# Reading an antibody interface on a helix-turn-helix regulator

One lysine on the target forms salt bridges with three aspartates of the starting antibody at once. It belongs to a helix-turn-helix transcriptional regulator from Brevundimonas.

Target sequence: MRSDAALFDERMAHLKAGRDVVLPVEVSRLVLNGATLPRALRKWRGLTQVQLAEMTGLAQSYLSELEAQEGKKGTAEAWTKIAQALDVPADWLARDDA

Starting antibody Fv: VH: EVQLVQSGAEVKKPGESLKISCKGSGYTSTSYWIGWVRQMPGKGLEWMGMILMSRGTPYYSEKFKVQVTISADKSISTAYLQWSSLKASDTAMYYCARGTRSHLVRYIYWGQGTLVTVSS VL: DIVMTQTPLSLSVTPGQPASISCRSSQSVVDEDGDIMLHWYLQKPGQSPQLLIYELSNRYSGVPDRFSGSGSGTDFTLKISRVEAEDVGVYYCMQTIQLPITFGQGTKVEIK

The predicted pose of the binder on its target:
Amino acid sequence: MRSDAALFDERMAHLKAGRDVVLPVEVSRLVLNGATLPRALRKWRGLTQVQLAEMTGLAQSYLSELEAQEGKKGTAEAWTKIAQALDVPADWLARDDA
Amino acid sequence: EVQLVQSGAEVKKPGESLKISCKGSGYTSTSYWIGWVRQMPGKGLEWMGMILMSRGTPYYSEKFKVQVTISADKSISTAYLQWSSLKASDTAMYYCARGTRSHLVRYIYWGQGTLVTVSS
Amino acid sequence: DIVMTQTPLSLSVTPGQPASISCRSSQSVVDEDGDIMLHWYLQKPGQSPQLLIYELSNRYSGVPDRFSGSGSGTDFTLKISRVEAEDVGVYYCMQTIQLPITFGQGTKVEIK
């Protein structure tokens, strides 16, 4: 029976290896503490979901679903809007692999 | 040290255009937002909007959305606030401000202000 | 838009005495994680605003410990335990829970 922490660490290693990028230390800490990467990036930028909704034109409820552990996959357009608003590379949010 | 230096005071007549600037120094990243804040004479602070320097993407308070244009030239680390046709009611002190890379709207660094006077 | 209402709008304080400034928001400024997106700024005469307190109660670097912030999701207080001459100016609360960012009207603190 594997712990949730072990499954979480496995996912994070996969994401880093797949993109060959180094995340900011604050983002890595948030992810290790249980945040999904999109939520961690938003929290790192100090933006609320409401602010991000205003900036992207997306509904706050939709953002909440996109940020959830087992949330919606989202469209490429939605993730592009989010990446632009957070000022991060779009491929940092490309966890919805085809 | 991070500094924001604004363009000098302006005395204008109604109907004239104006573009004021906010130049940043003391940092190398363009991953930050510059906010613009108005203070009318004897009044409080009003947030007008902000701009992401790296992409030039502005976001406006609805009150100011059609009254001003916020723009940027990241190659010289400069944000702009611009009117196409000034009104006497635009007389105010205008501040630019920025946060940090990790807290974009926690305004820590402020320009010295640009006083704009619009009178006939 | 979230309306931020400060009371009083003006304060005249004997040096060394405490001061208390109230800020009320028209709706909650608590984010999805329970963080309170309420901040305090001081604008000294002839100067730009400066950050004092961020996210309810965190003093910004270099801010003396005589400044403290407290409150709940809509009712907030800035306290100065002993007012000094350098504390003169206009104090603003500010919310960053949503856009547009909004400030209180300001509270002018003077020494009498």

Nothing here is assayed: every structure and every effect on binding is a model's prediction. Numbering runs sequentially along each chain, and each mutant is compared with the baseline, the best design so far.

## The acidic light-chain loop

Heavy-chain R101 touches target W44 and R45, while light-chain E32 pairs with target R42 and rests against Q49. What happens with heavy-chain R101Y plus light-chain E32W?

Prediction: The mutant is far less likely to bind, by the model. No reliable pose emerges, and neither replacement can be blamed alone.

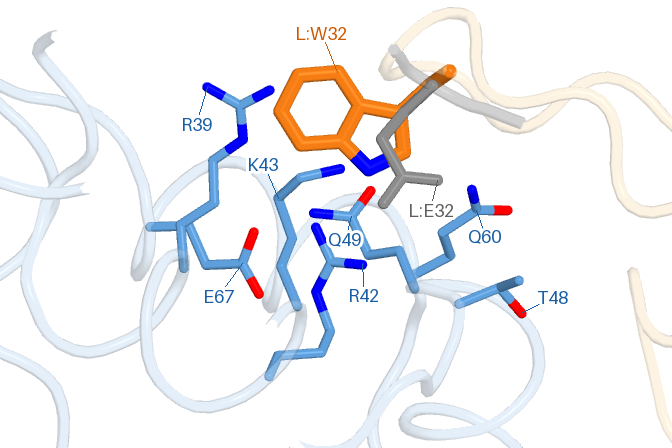
Light-chain E32W, old side chain gray and new orange, with target residues including R42 and Q49 in blue. The close-ups each come from a single predicted structure, whose polar contacts are dashed; the text goes by what most predictions agree on, which may be fewer bonds.

Suppose light-chain E32W comes with light-chain D33A instead. Can the loop also spare that aspartate's salt bridges to target R39 and K43?

Prediction: The pair is expected to be strongly deleterious. The pose is uncertain, but losing two acids beside a basic patch is a plausible cause.

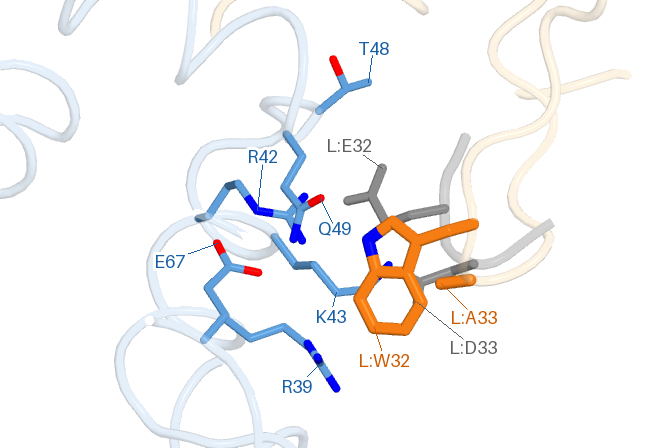
Light-chain E32W and D33A with target R39, R42 and K43.

Light-chain D31 pairs with target K43 and touches T48. Does D31E, one carbon longer, make a difference?

Prediction: It is expected to weaken binding. The model settles on no pose; with the charge unchanged, side-chain length probably matters.

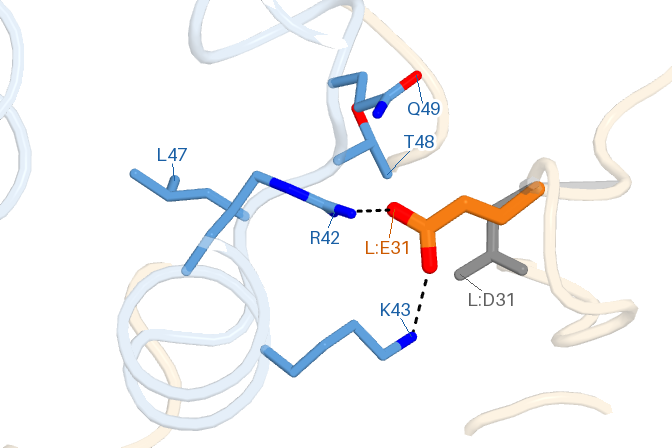
Light-chain D31E with target K43 and T48.

## The CDR3 loops

Heavy-chain L104 lies against target R45, their backbones hydrogen-bonded. What does L104F do?

Prediction: Modelled binding strengthens, and this becomes the baseline. Phenylalanine keeps both contacts and also reaches target L47 and L86, apparently covering a hydrophobic patch that leucine misses.

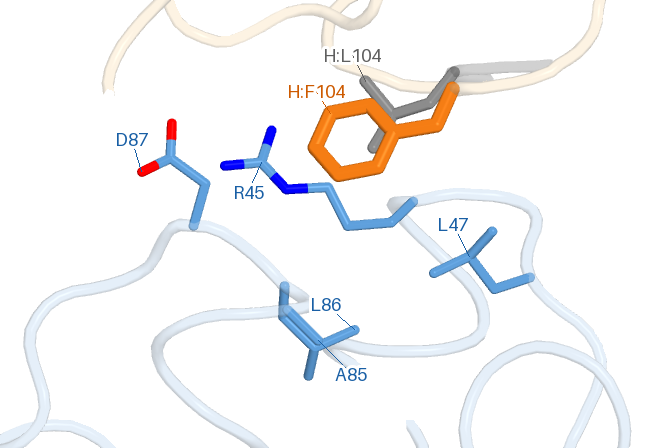
Heavy-chain L104F with target R45, L47 and L86.

Light-chain T96 makes a backbone hydrogen bond to target Q51, and light-chain I97 makes one to target T48 while packing against it. How do T96A and I97F fare together?

Prediction: The pair is computed to be beneficial, and both carry forward. The backbone bonds survive, the ring adds target V50, and light-chain L99 shifts its packing from target Q51 to E54. The V50 contact may explain the gain, though neither replacement is tested alone.

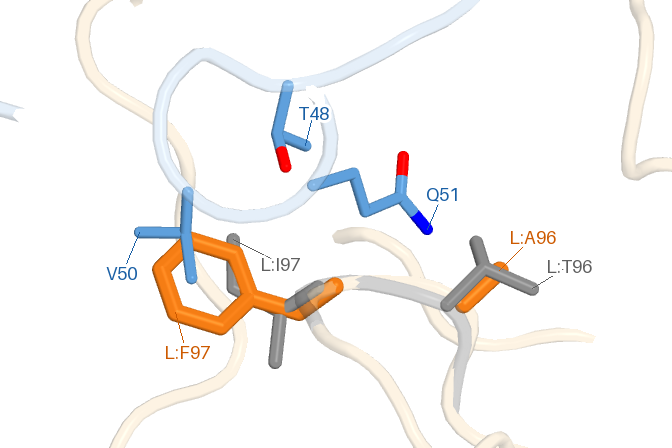
Light-chain T96A and I97F with target T48, V50 and Q51.

Heavy-chain F104 now covers target R45, L47 and L86. What if F104K puts a charge there?

Prediction: This mutant is expected to be a weaker binder. The pose shifts and lysine finds no lasting partner, probably because a positive charge suits neither the leucines nor the arginine.

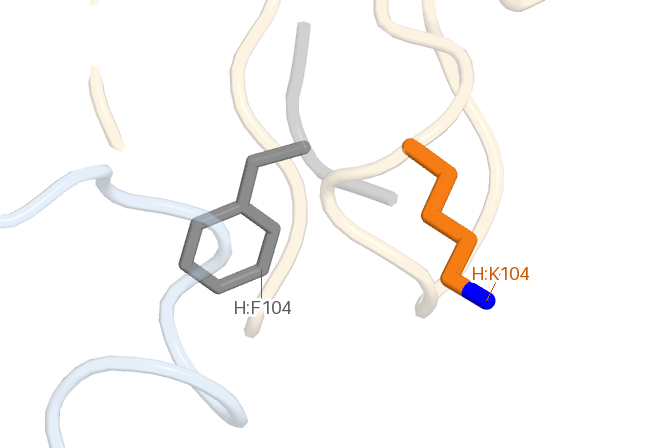
Heavy-chain F104K, with the old binder overlaid on the new pose.

Light-chain L99 sits against target E54 and M55. How does the smaller, polar L99T compare?

Prediction: It is very harmful in the model. Threonine hydrogen-bonds to target E54, but both it and heavy-chain M50 lose touch with target M55. Polar bonds seem a poor exchange for that packing.

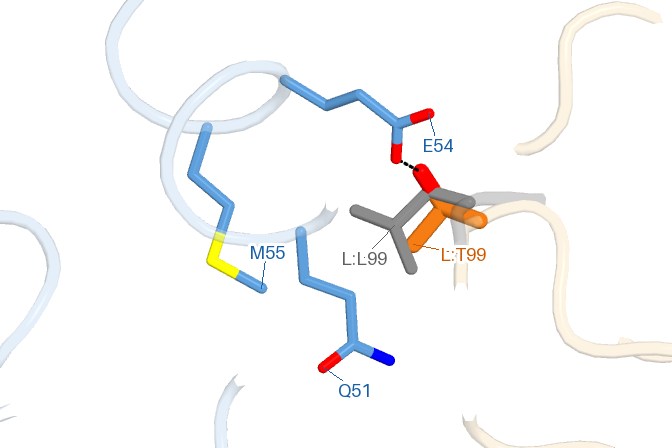
Light-chain L99T with target Q51, E54 and M55.

## Around target Q84, V50 and R45

Heavy-chain R55 leans on target Q84 and forms a salt bridge with D87. What follows from R55M?

Prediction: The replacement is expected to be deleterious. Methionine has no salt bridge and only grazes Q84, while heavy-chain S31 loses a hydrogen bond to target R45. Any of these losses could contribute.

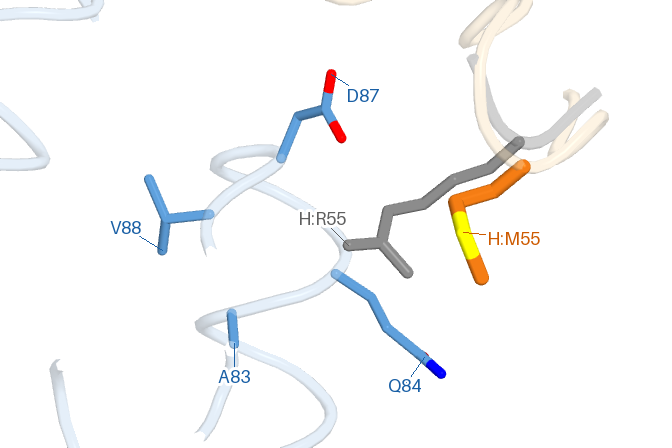
Heavy-chain R55M with target Q84 and D87.

Light-chain F97 covers target T48 and V50. What happens when F97M trades its ring for a flexible chain?

Prediction: The change is neutral in the model, and phenylalanine stays. Methionine makes the same contacts, suggesting that nonpolar reach matters more than aromaticity.

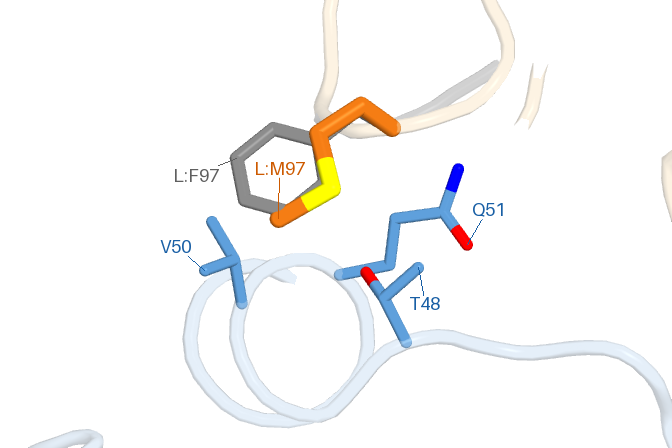
Light-chain F97M with target T48 and V50.

Heavy-chain S102 only brushes target E26, W44, R45 and G46. What does S102G change?

Prediction: The mutant is less likely to bind, by the model. Glycine gains a backbone hydrogen bond with target R45, so the contacts do not explain this; a floppier loop might.

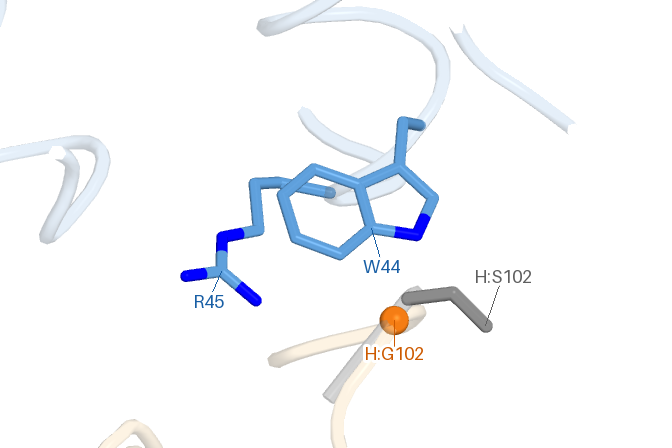
Heavy-chain S102G with target W44 and R45, the old binder overlaid on the new pose.

## Heavy-chain CDR1 and CDR2

Heavy-chain W33 presses against target M55. How does the smaller aromatic of W33Y do?

Prediction: It is expected to be helpful and joins the baseline. Tyrosine keeps the M55 contact and hydrogen-bonds to the backbone of target A85, a likely source of the gain.

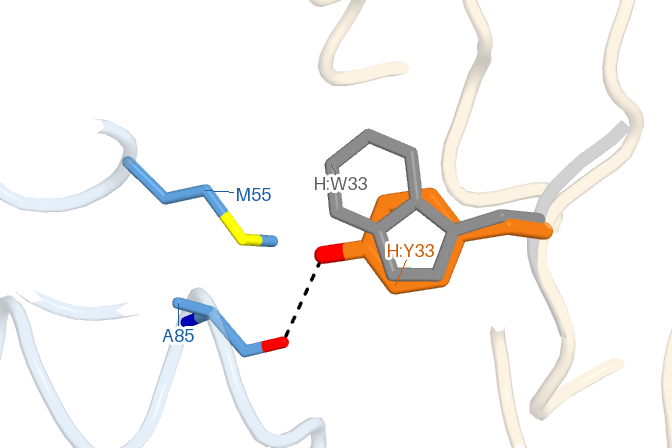
Heavy-chain W33Y with target M55 and A85.

Heavy-chain R55 still contacts target Q84 and D87. What about a branched hydrophobe, R55I?

Prediction: It is computed to be harmless, though arginine stays. Isoleucine loses the salt bridge but, unlike methionine on the earlier baseline, remains packed against Q84. That packing may count for more than the charge.

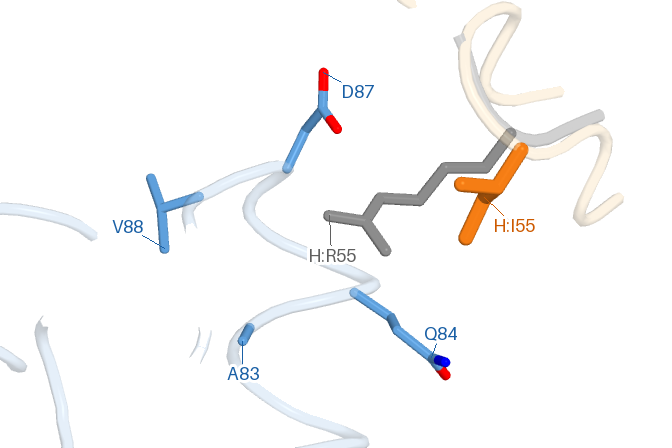
Heavy-chain R55I with target Q84 and D87.

## Target T48 and the basic helix

Heavy-chain R101 makes a backbone hydrogen bond to target R45, their positive charges close together, and light-chain M37 touches target T48. What comes of heavy-chain R101S with light-chain M37L?

Prediction: Together they are neutral in the model, and neither is kept. The bond and the packing persist, the like-charge pairing disappears, and light-chain E32 gains a salt bridge to target R39 while nearing acidic E67. The arginine side chain appears dispensable in this combination.

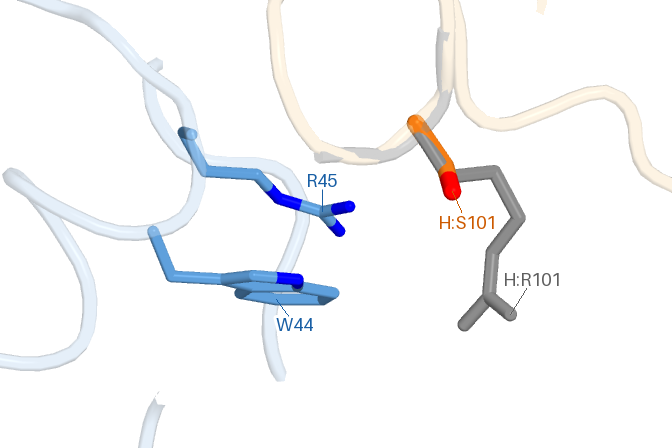
Heavy-chain R101S with target W44 and R45.

And if light-chain M37G removes the side chain that rests on target T48?

Prediction: The mutant is expected to be a much weaker binder. There is no dependable pose, but glycine may leave a gap or loosen the loop where methionine and leucine do not.

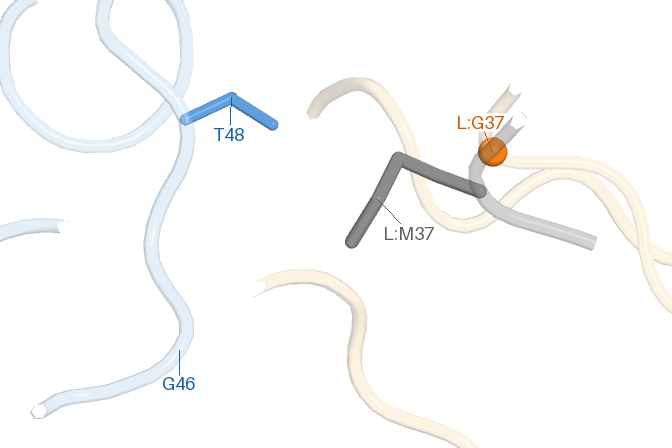
Light-chain M37G with target G46 and T48.

In this baseline, light-chain E32 simply lies against target Q49. Does shortening it with E32D matter?

Prediction: Modelled binding is about the same, so glutamate stays. Aspartate keeps Q49 and pairs with target R39 and R42, a gain perhaps offset by nearby target E67.

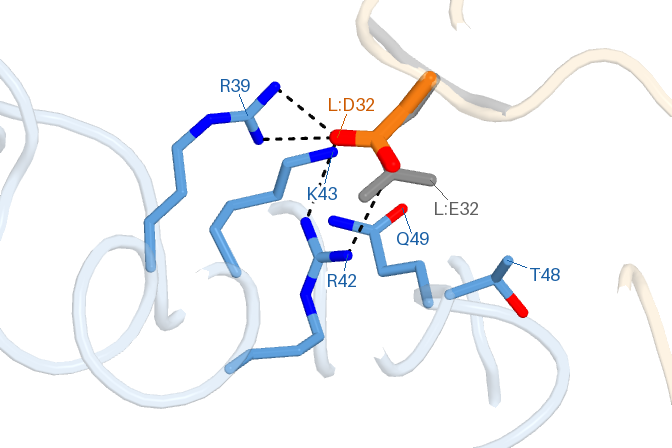
Light-chain E32D with target R39, R42 and Q49.

Light-chain D35 is one of the three aspartates around target K43. What is the effect of D35I?

Prediction: It is expected to be harmless, and the baseline stands. Isoleucine hardly reaches K43, but the other aspartates remain and light-chain E32 picks up target R39, which may compensate.

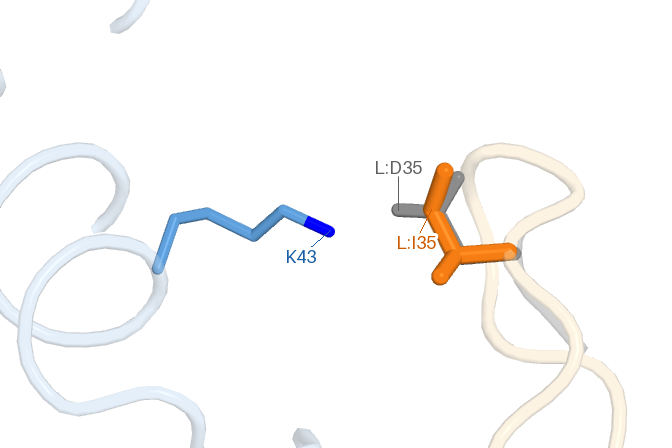
Light-chain D35I with target K43.

## Around target D87

Heavy-chain S31 hydrogen-bonds to target R45 and D87. What happens when S31Y carries its hydroxyl out on a ring?

Prediction: Computed binding weakens sharply. Tyrosine lies against D87 but makes neither bond, probably because its hydroxyl sits too far out.

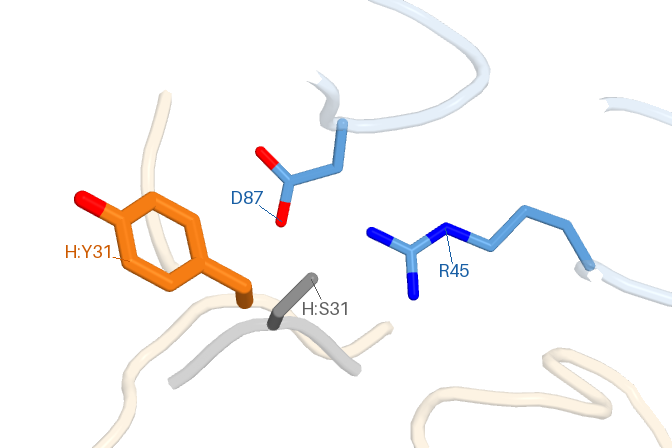
Heavy-chain S31Y with target R45 and D87.

How does heavy-chain R55P fare, putting proline where arginine meets target Q84 and D87?

Prediction: It is deleterious in the model. Proline holds no stable contact, and heavy-chain S54 loses its hydrogen bond to D87. This again fits a need for Q84 packing, perhaps compounded by a distorted loop.

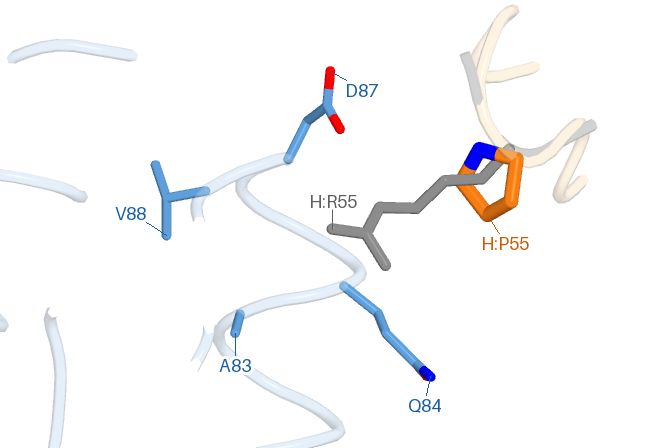
Heavy-chain R55P with target Q84 and D87.

## The whole interface

The best design of the series carries heavy-chain W33Y and L104F with light-chain T96A and I97F. It is expected to be a far stronger binder than the start.

Its sequence: VH: EVQLVQSGAEVKKPGESLKISCKGSGYTSTSYYIGWVRQMPGKGLEWMGMILMSRGTPYYSEKFKVQVTISADKSISTAYLQWSSLKASDTAMYYCARGTRSHFVRYIYWGQGTLVTVSS VL: DIVMTQTPLSLSVTPGQPASISCRSSQSVVDEDGDIMLHWYLQKPGQSPQLLIYELSNRYSGVPDRFSGSGSGTDFTLKISRVEAEDVGVYYCMQAFQLPITFGQGTKVEIK

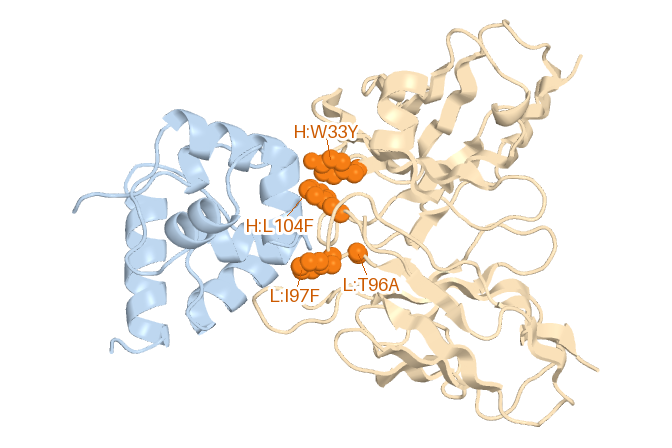
The final complex, target pale blue and binder pale orange, with side chains that differ from the start as orange spheres.

What does this target want? The predictions favor nonpolar cover: phenylalanine at heavy-chain 104 over target L47 and L86, and leucine at light-chain 99 on target M55. Tyrosine at heavy-chain 33 shares that methionine and adds a bond to the target backbone. Around target T48 and V50, they favor phenylalanine or methionine at light-chain 97 and a side chain such as methionine or leucine at light-chain 37.

Among polar contacts, they favor serine at heavy-chain 31 and 102, and an acidic light-chain CDR1 facing target R39, R42 and K43. Within that loop, aspartate is preferred at 31, while the charge at 35 is optional. Heavy-chain 55 does best with a side chain that packs against target Q84, whether arginine or isoleucine.

The predictions disfavor lysine on the hydrophobic patch, threonine at light-chain 99, bulk at heavy-chain 31, methionine or proline at heavy-chain 55, glycine at heavy-chain 102 or light-chain 37, and stripping the acids from light-chain 32 and 33 together.